Designing a minibinder against a bacterial nuclear transport factor 2 family protein

A site that mixes hydrophobic side chains with polar loops poses a chemical problem: a binder must cover the nonpolar surface while making up for the water it strips from nearby amides and charges. The target here, a bacterial nuclear transport factor 2 family protein, presented such a site to a helical minibinder of 75 residues.

Target sequence: METMDSLTAATADLMHRFNQVFLQHDATTLSSMIAQDCVIEKINPAPDGDRCVGRDACIALWTEIATAPGTHFDLEETCAMGNRAIIRWRFWSNEGTSIRGVNLMRVRDGLIVEAMGYVKGA

Starting binder: FSIFILLQIVNPSPRQARRAFRRFKREARRMSRSERRKLLKKARKYYNEYKRRGLDPRITRLLGKMVRYLERMDS

Structure prediction before any mutation:
């Protein structure tokens, strides 16, 4: 039986590995992190963001973000509790413009099942 | 220049939109004809989608400006 402390630690470890994808611009490990039924609620287009549904689509989306030339993320906070986490971030475009946001993450059985993105307004 | 990355800038201010268009023009001038044609195809796809769905008017207008600029360069 998994305790809340051990579930939280597993979630935090998964979030650390997920964050490295974007910090290192290396999406090769995404295949081991993403559930078959994963859904991303994107930050765009305004106002609601589109849904990206399924493992292959989610891997493709995050790969394109992680490997976009000349961009980078600053991670501000990652906080896990049980099977959920928040990741607060700043994204720097290749023109020097940035946006700040948060991902609401949910995991299941060591895999990401949901990521809901929100950003600060202009 | 990446339209995908541009679209991550959600609800751009007028200043952000102007800056983005100026950068787009600079980058487009440095592209080969082949690169500009690929960009034009993608810009048209997003413009038509945003227009059809009635999405963010400022992004939609920016996409339209990009399409028209690339069409002029291709003529």
């Amino acid at each position: 039986m998994e305790t809340m402390d051990s579930l939280t630690a597993a979630t935090a470890d998964l979030m650390h590995r997920f964050n490295q994808v974007f910090l290192q611009h290396d999406a090769t490990t995404l295949s081991s992190m993403i559930a078959q039924d994963c859904v991303i609620e994107k930050i765009n287009p305004a106002p609601d963001g589109d849904r990206c549904v399924g493992r292959d689509a989610c891997i493709a989306l995050w790969t394109e973000i992680a490997t976009a030339p000349g961009t980078h993320f600053d991670l501000e906070e990652t906080c896990a509790m049980g099977n959920r986490a928040i990741i607060r971030w700043r994204f720097w475009s290749n023109e020097g413009t940035s946006i700040r946001g948060v991902n609401l993450m949910r995991v299941r059985d060591g895999l990401i099942v949901e990521a809901m993105g929100y950003v600060k307004g202009a | 220049f990446s339209i995908f990355i541009l679209l991550q800038i959600v609800n751009p201010s007028p200043r952000q939109a102007r800056r983005a268009f100026r950068r787009f023009k600079r980058e487009a001038r440095r592209m080969s004809r082949s690169e500009r044609r690929k960009l034009l195809k993608k810009a048209r796809k997003y413009y038509n989608e945003y227009k059809r769905r009635g999405l963010d008017p400022r992004i939609t207008r920016l996409l339209g400006k990009m399409v028209r600029y690339l069409e002029r360069m291709d003529s």

Every structure and binding effect described here was computed by a predictive model, and none was measured.

In the starting model, the binder's first helix laid F4 against target L61, E64 and I65, and I5 against target A68, T71, F91 and S93. Its second helix reached target N94 and E95. Farther along, binder Y50 and L55 rested on target P45, and binder R53 paired with target D50. Each step modified the current lead, meaning the best design so far.

Step 1. N11W and Y50V together were predicted to diminish binding greatly. Binder N11 had only grazed target A46 and A122, whereas Y50 had covered target P45. Losing a favorable contact between an aromatic ring and proline may have mattered, but the variant could not be placed reliably, and neither replacement was tested alone.

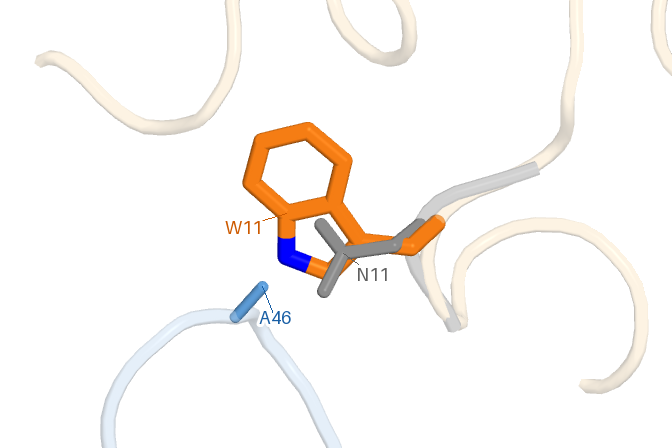
N11W near target A46, with the variant laid onto the earlier pose, the old side chain in gray, the new one in orange and the target in blue. Here and below, any dashes link polar atoms that lie close in one sampled model; the discussion ignores those that don't recur across predictions.

Step 2. With L7F and L55S, the design was predicted to bind far worse. Binder L7 had brushed target N44, and L55 had leaned on target P45. Serine offers proline little nonpolar surface, although no dependable pose emerged to help separate this from the added bulk at position 7.

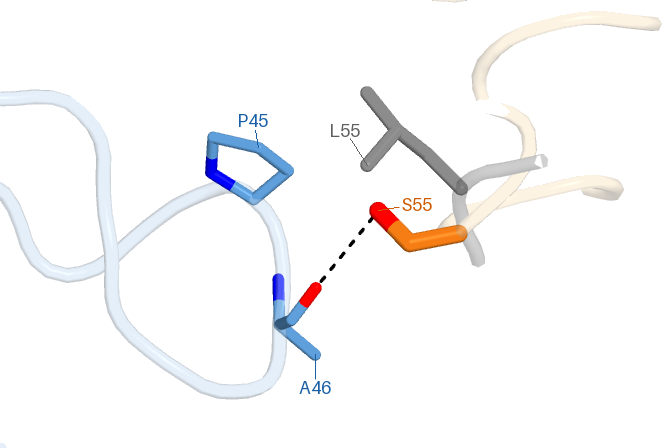
L55S beside target P45 and A46.

Step 3. The predicted effect of Q8E was negative. Binder Q8 had lightly touched target I43, N44, F91 and I99, largely nonpolar surroundings in which a charge could be costly. The variant's placement was uncertain.

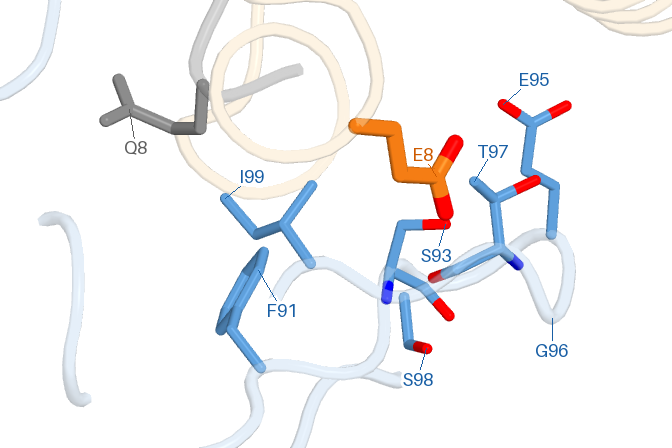
Q8E, with the variant laid onto the earlier pose, near target F91, S93, T97 and I99.

Step 4. K38A left predicted binding about the same and was not kept. Neither side chain at this position in the third helix made a lasting contact with the target.

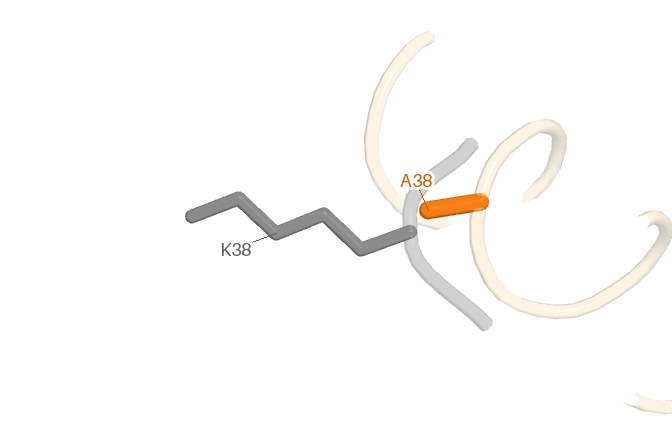
K38A, with no target residue close enough to draw.

Step 5. Q8L was expected to hurt binding. Leucine only skimmed target N44, while binder F4 lost target L61 and I65, and V10 lost target I43. New polar contacts elsewhere apparently did not compensate, and the starting design remained the current lead.

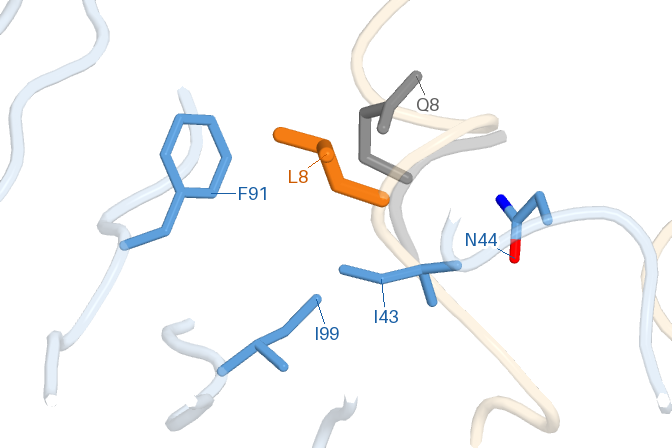
Q8L among target I43, N44, F91 and I99.

Step 6. I5V, V10G and P12L were predicted to boost binding, and this variant became the current lead. The pose shifted. The smaller V5 kept target F91 and met I65, while G10 traded valine's packing for a backbone hydrogen bond to target N44. Binder L12 made glancing contacts where proline had made no steady ones. Elsewhere, binder S2 gained hydrogen bonds to target N94, and F4 lost its packing. Smaller side chains may have let the helix settle differently, but no single replacement could be credited.

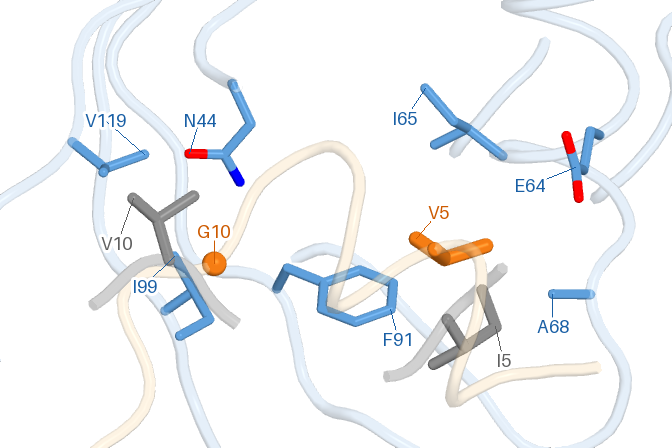
I5V and V10G with target N44, I65, A68, F91 and V119.

Step 7. L6A with L7A made the design much less likely to bind, by the model, and left no trustworthy pose. Binder L6 had nestled against target F91, S93 and I99, whereas L7 had bonded to target N44 through its backbone. Since alanine retains the backbone groups, lost packing at position 6 seemed the likelier cause.

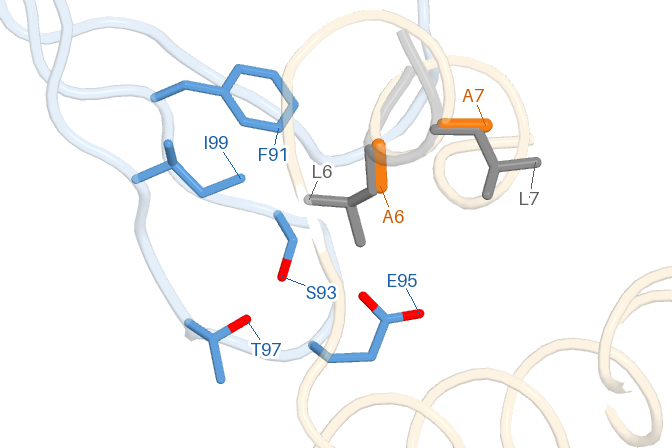
L6A and L7A near target F91, S93 and I99.

Step 8. Q8E, tried again, was now predicted to bind better and was carried forward. In the shifted pose, binder Q8 had formed a hydrogen bond to target K42. Glutamate made this a salt bridge while preserving the backbone bond to target N44 and the contact with L61. The contrast with step 3 probably arose because the charge now had a partner.

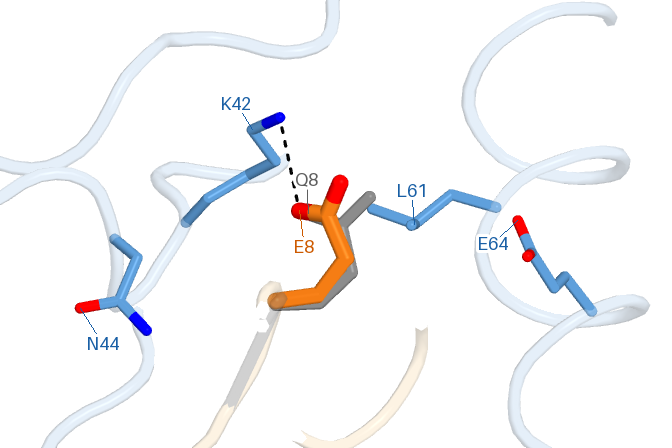
Q8E with target K42, N44, L61 and E64.

Step 9. S2T and E8L had a negative predicted effect. Binder T2 kept a hydrogen bond to target N94 and added one to the backbone of P69. Binder L8 still touched target L61 but could not pair with K42, and binder L6 lost target I99. The missing salt bridge was a plausible cause, though not an isolated one.

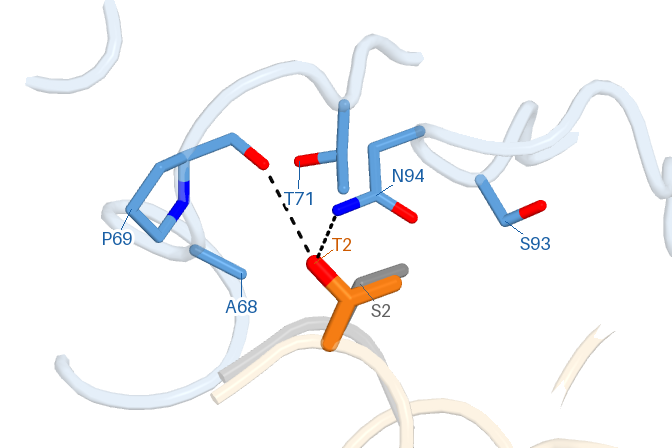
S2T near target P69, T71, S93 and N94.

Step 10. L55M was expected to hurt binding severely. Both leucine and methionine lay against target P45, so the contacts did not explain the result.

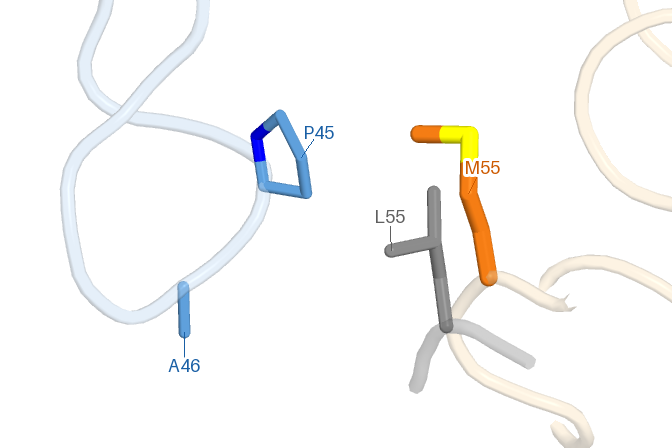
L55M beside target P45 and A46.

Step 11. The pair L6F and L12F was predicted to diminish binding sharply. Binder F6 kept target I99 but lost F91 and S93, and F12 found no steady partner. Binder S2 also lost its bond to the backbone of target N94. A rigid ring may have fitted poorly where L6 had sat, although F12 could have contributed.

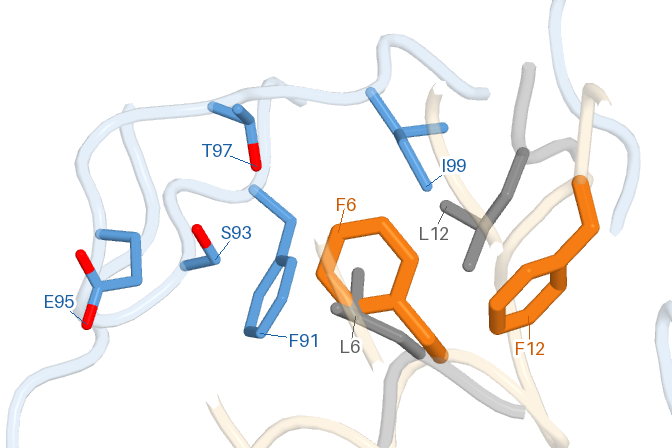
L6F and L12F with target F91, S93, T97 and I99.

Step 12. For E27Y with L55K, the predicted effect was strongly negative. Binder E27 had formed a hydrogen bond to target N94, and L55 had covered target P45, but neither new side chain engaged the target steadily. Binder S2 and L6 also lost contacts, suggesting that the disturbance reached the first helix.

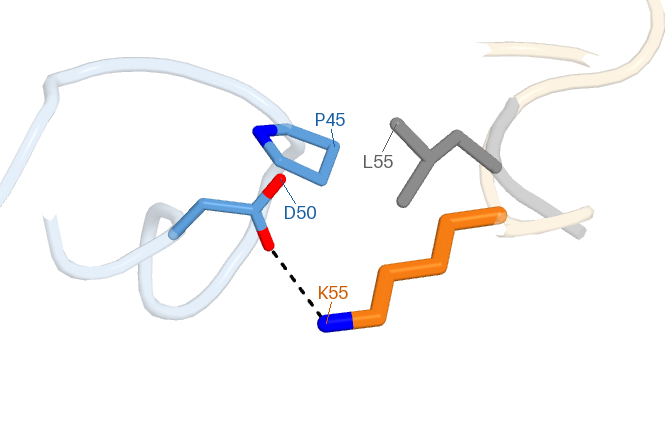
L55K near target P45 and D50, with the old binder laid onto the new pose.

Step 13. F1L and R23A were expected to help binding, and both entered the current lead. Binder position 1 remained marginal, grazing target A68. Binder A23 still touched target E95 but gave up arginine's contacts with N94, including a hydrogen bond. These contacts offered no clear reason for the gain.

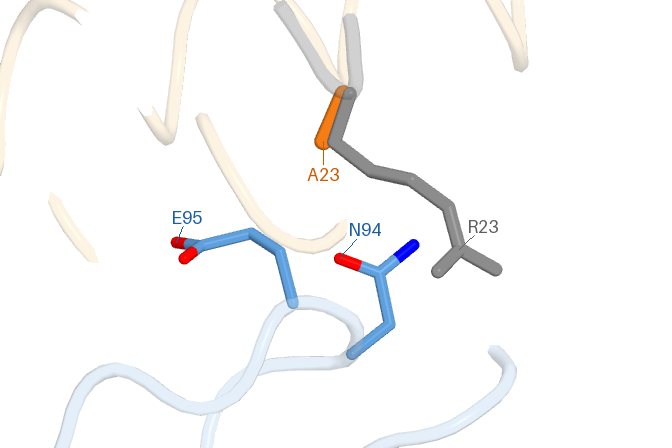
R23A beside target N94 and E95.

Step 14. The L6I variant was predicted to bind worse. Isoleucine retained target S93 and I99 but lost F91. Because the two side chains are isomers, this suggested that shape mattered: leucine branches farther from the backbone and may have reached the ring more easily.

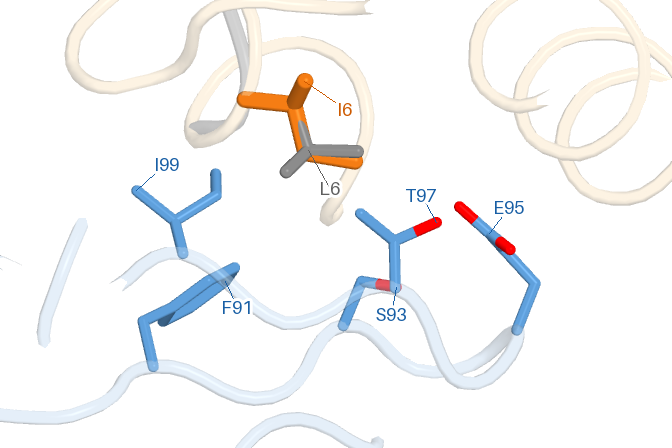
L6I with target F91, S93 and I99.

Step 15. By the model, V5F with R53N was far less likely to bind. Binder V5 had fitted against target I65 and F91, and R53 had formed a salt bridge with target D50. Crowding, loss of the charge pair or both could have been responsible, but the variant had no reliable pose.

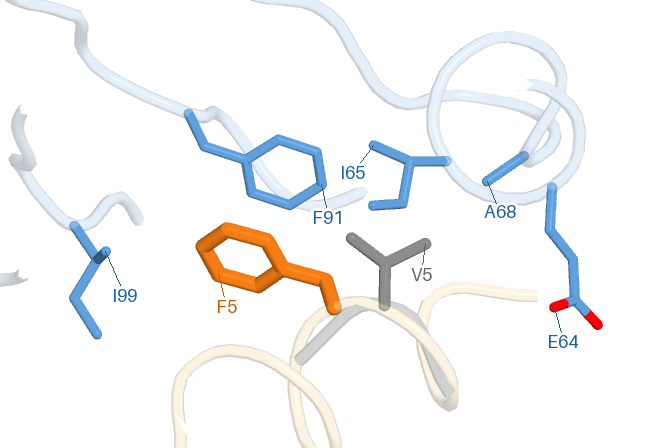
V5F near target E64, I65, A68 and F91.

Step 16. L6P and R19S were predicted to diminish binding greatly. Binder P6 kept little of leucine's packing, and S19 lost arginine's salt bridge and hydrogen bond to target E95. Proline lacks an amide hydrogen and may have distorted the helix, consistent with binder E8 losing its backbone bond to target N44.

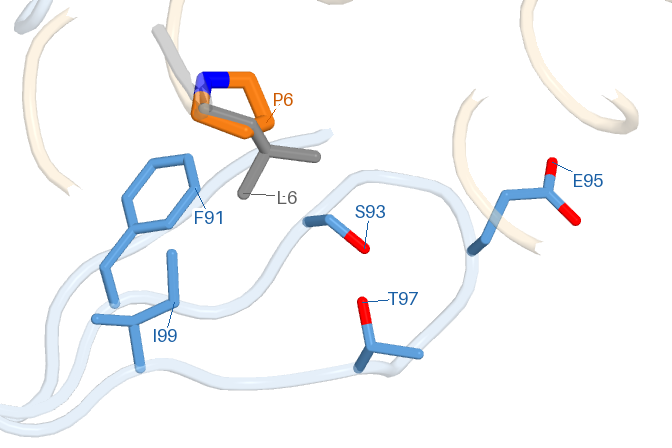
L6P near target F91, S93 and I99.

Step 17. S2V, I9F and A23N together were expected to hurt binding. Binder F9 kept isoleucine's contacts with target I43, W89 and F91 and added I65, F73 and I99. Binder N23 gained a hydrogen bond to target N94, while V2 lost those that serine had made. Binder L6, G10 and Y50 also lost contacts with target I99, N44 and P45, respectively. Wider packing in one place apparently failed to offset losses elsewhere.

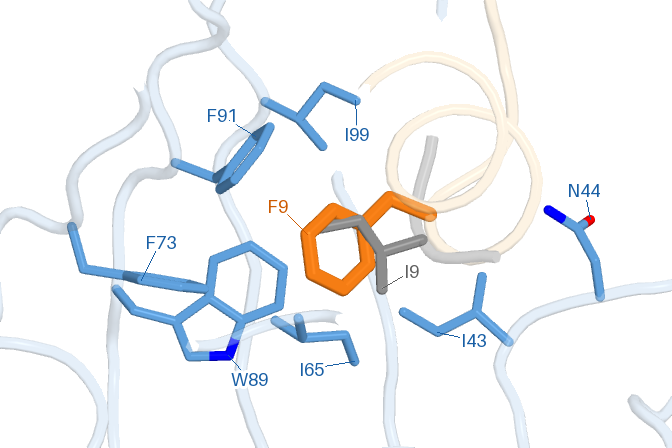
I9F among target I43, I65, F73, W89, F91 and I99.

The best design overall was the one from step 13. It carried F1L, I5V, Q8E, V10G, P12L and R23A, had a confidently modelled interface, and was predicted to bind far better than the start.

Final binder: LSIFVLLEIGNLSPRQARRAFRAFKREARRMSRSERRKLLKKARKYYNEYKRRGLDPRITRLLGKMVRYLERMDS

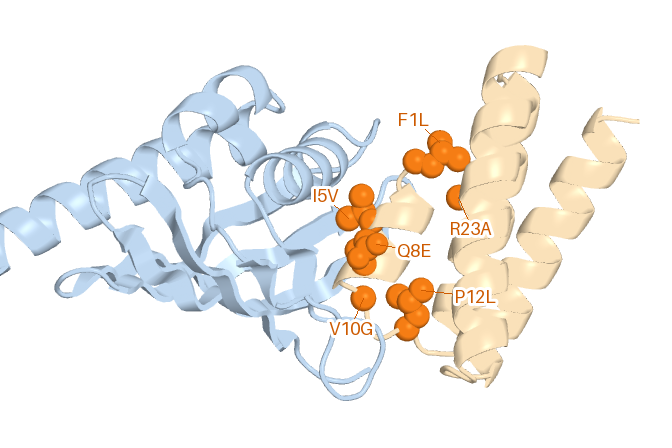
The final complex, with the target in pale blue, the binder in pale orange and side chains that differ from the start as orange spheres.

Against this target, the predictions favored a first helix with moderately sized aliphatic side chains around target F91: valine at binder position 5, leucine at 6 and isoleucine at 9. Polar contacts framed this patch. Binder S2 bonded to target N94, the backbones of L7, E8 and G10 engaged target N44, and glutamate at 8 was favored once the pose offered it target K42. Farther out, the favored design paired binder R19, K42 and R53 with target E95, E64 and D50, respectively, bonded E27 to target N94, and covered target P45 with Y50 and L55.

The clearest things to avoid were replacements of binder L6 or L55, where even conservative changes were predicted to diminish binding. Aromatic rings at binder positions 5, 6 and 9, and loss of the arginines at 19 and 53, were also disfavored, although each was tried only alongside other replacements.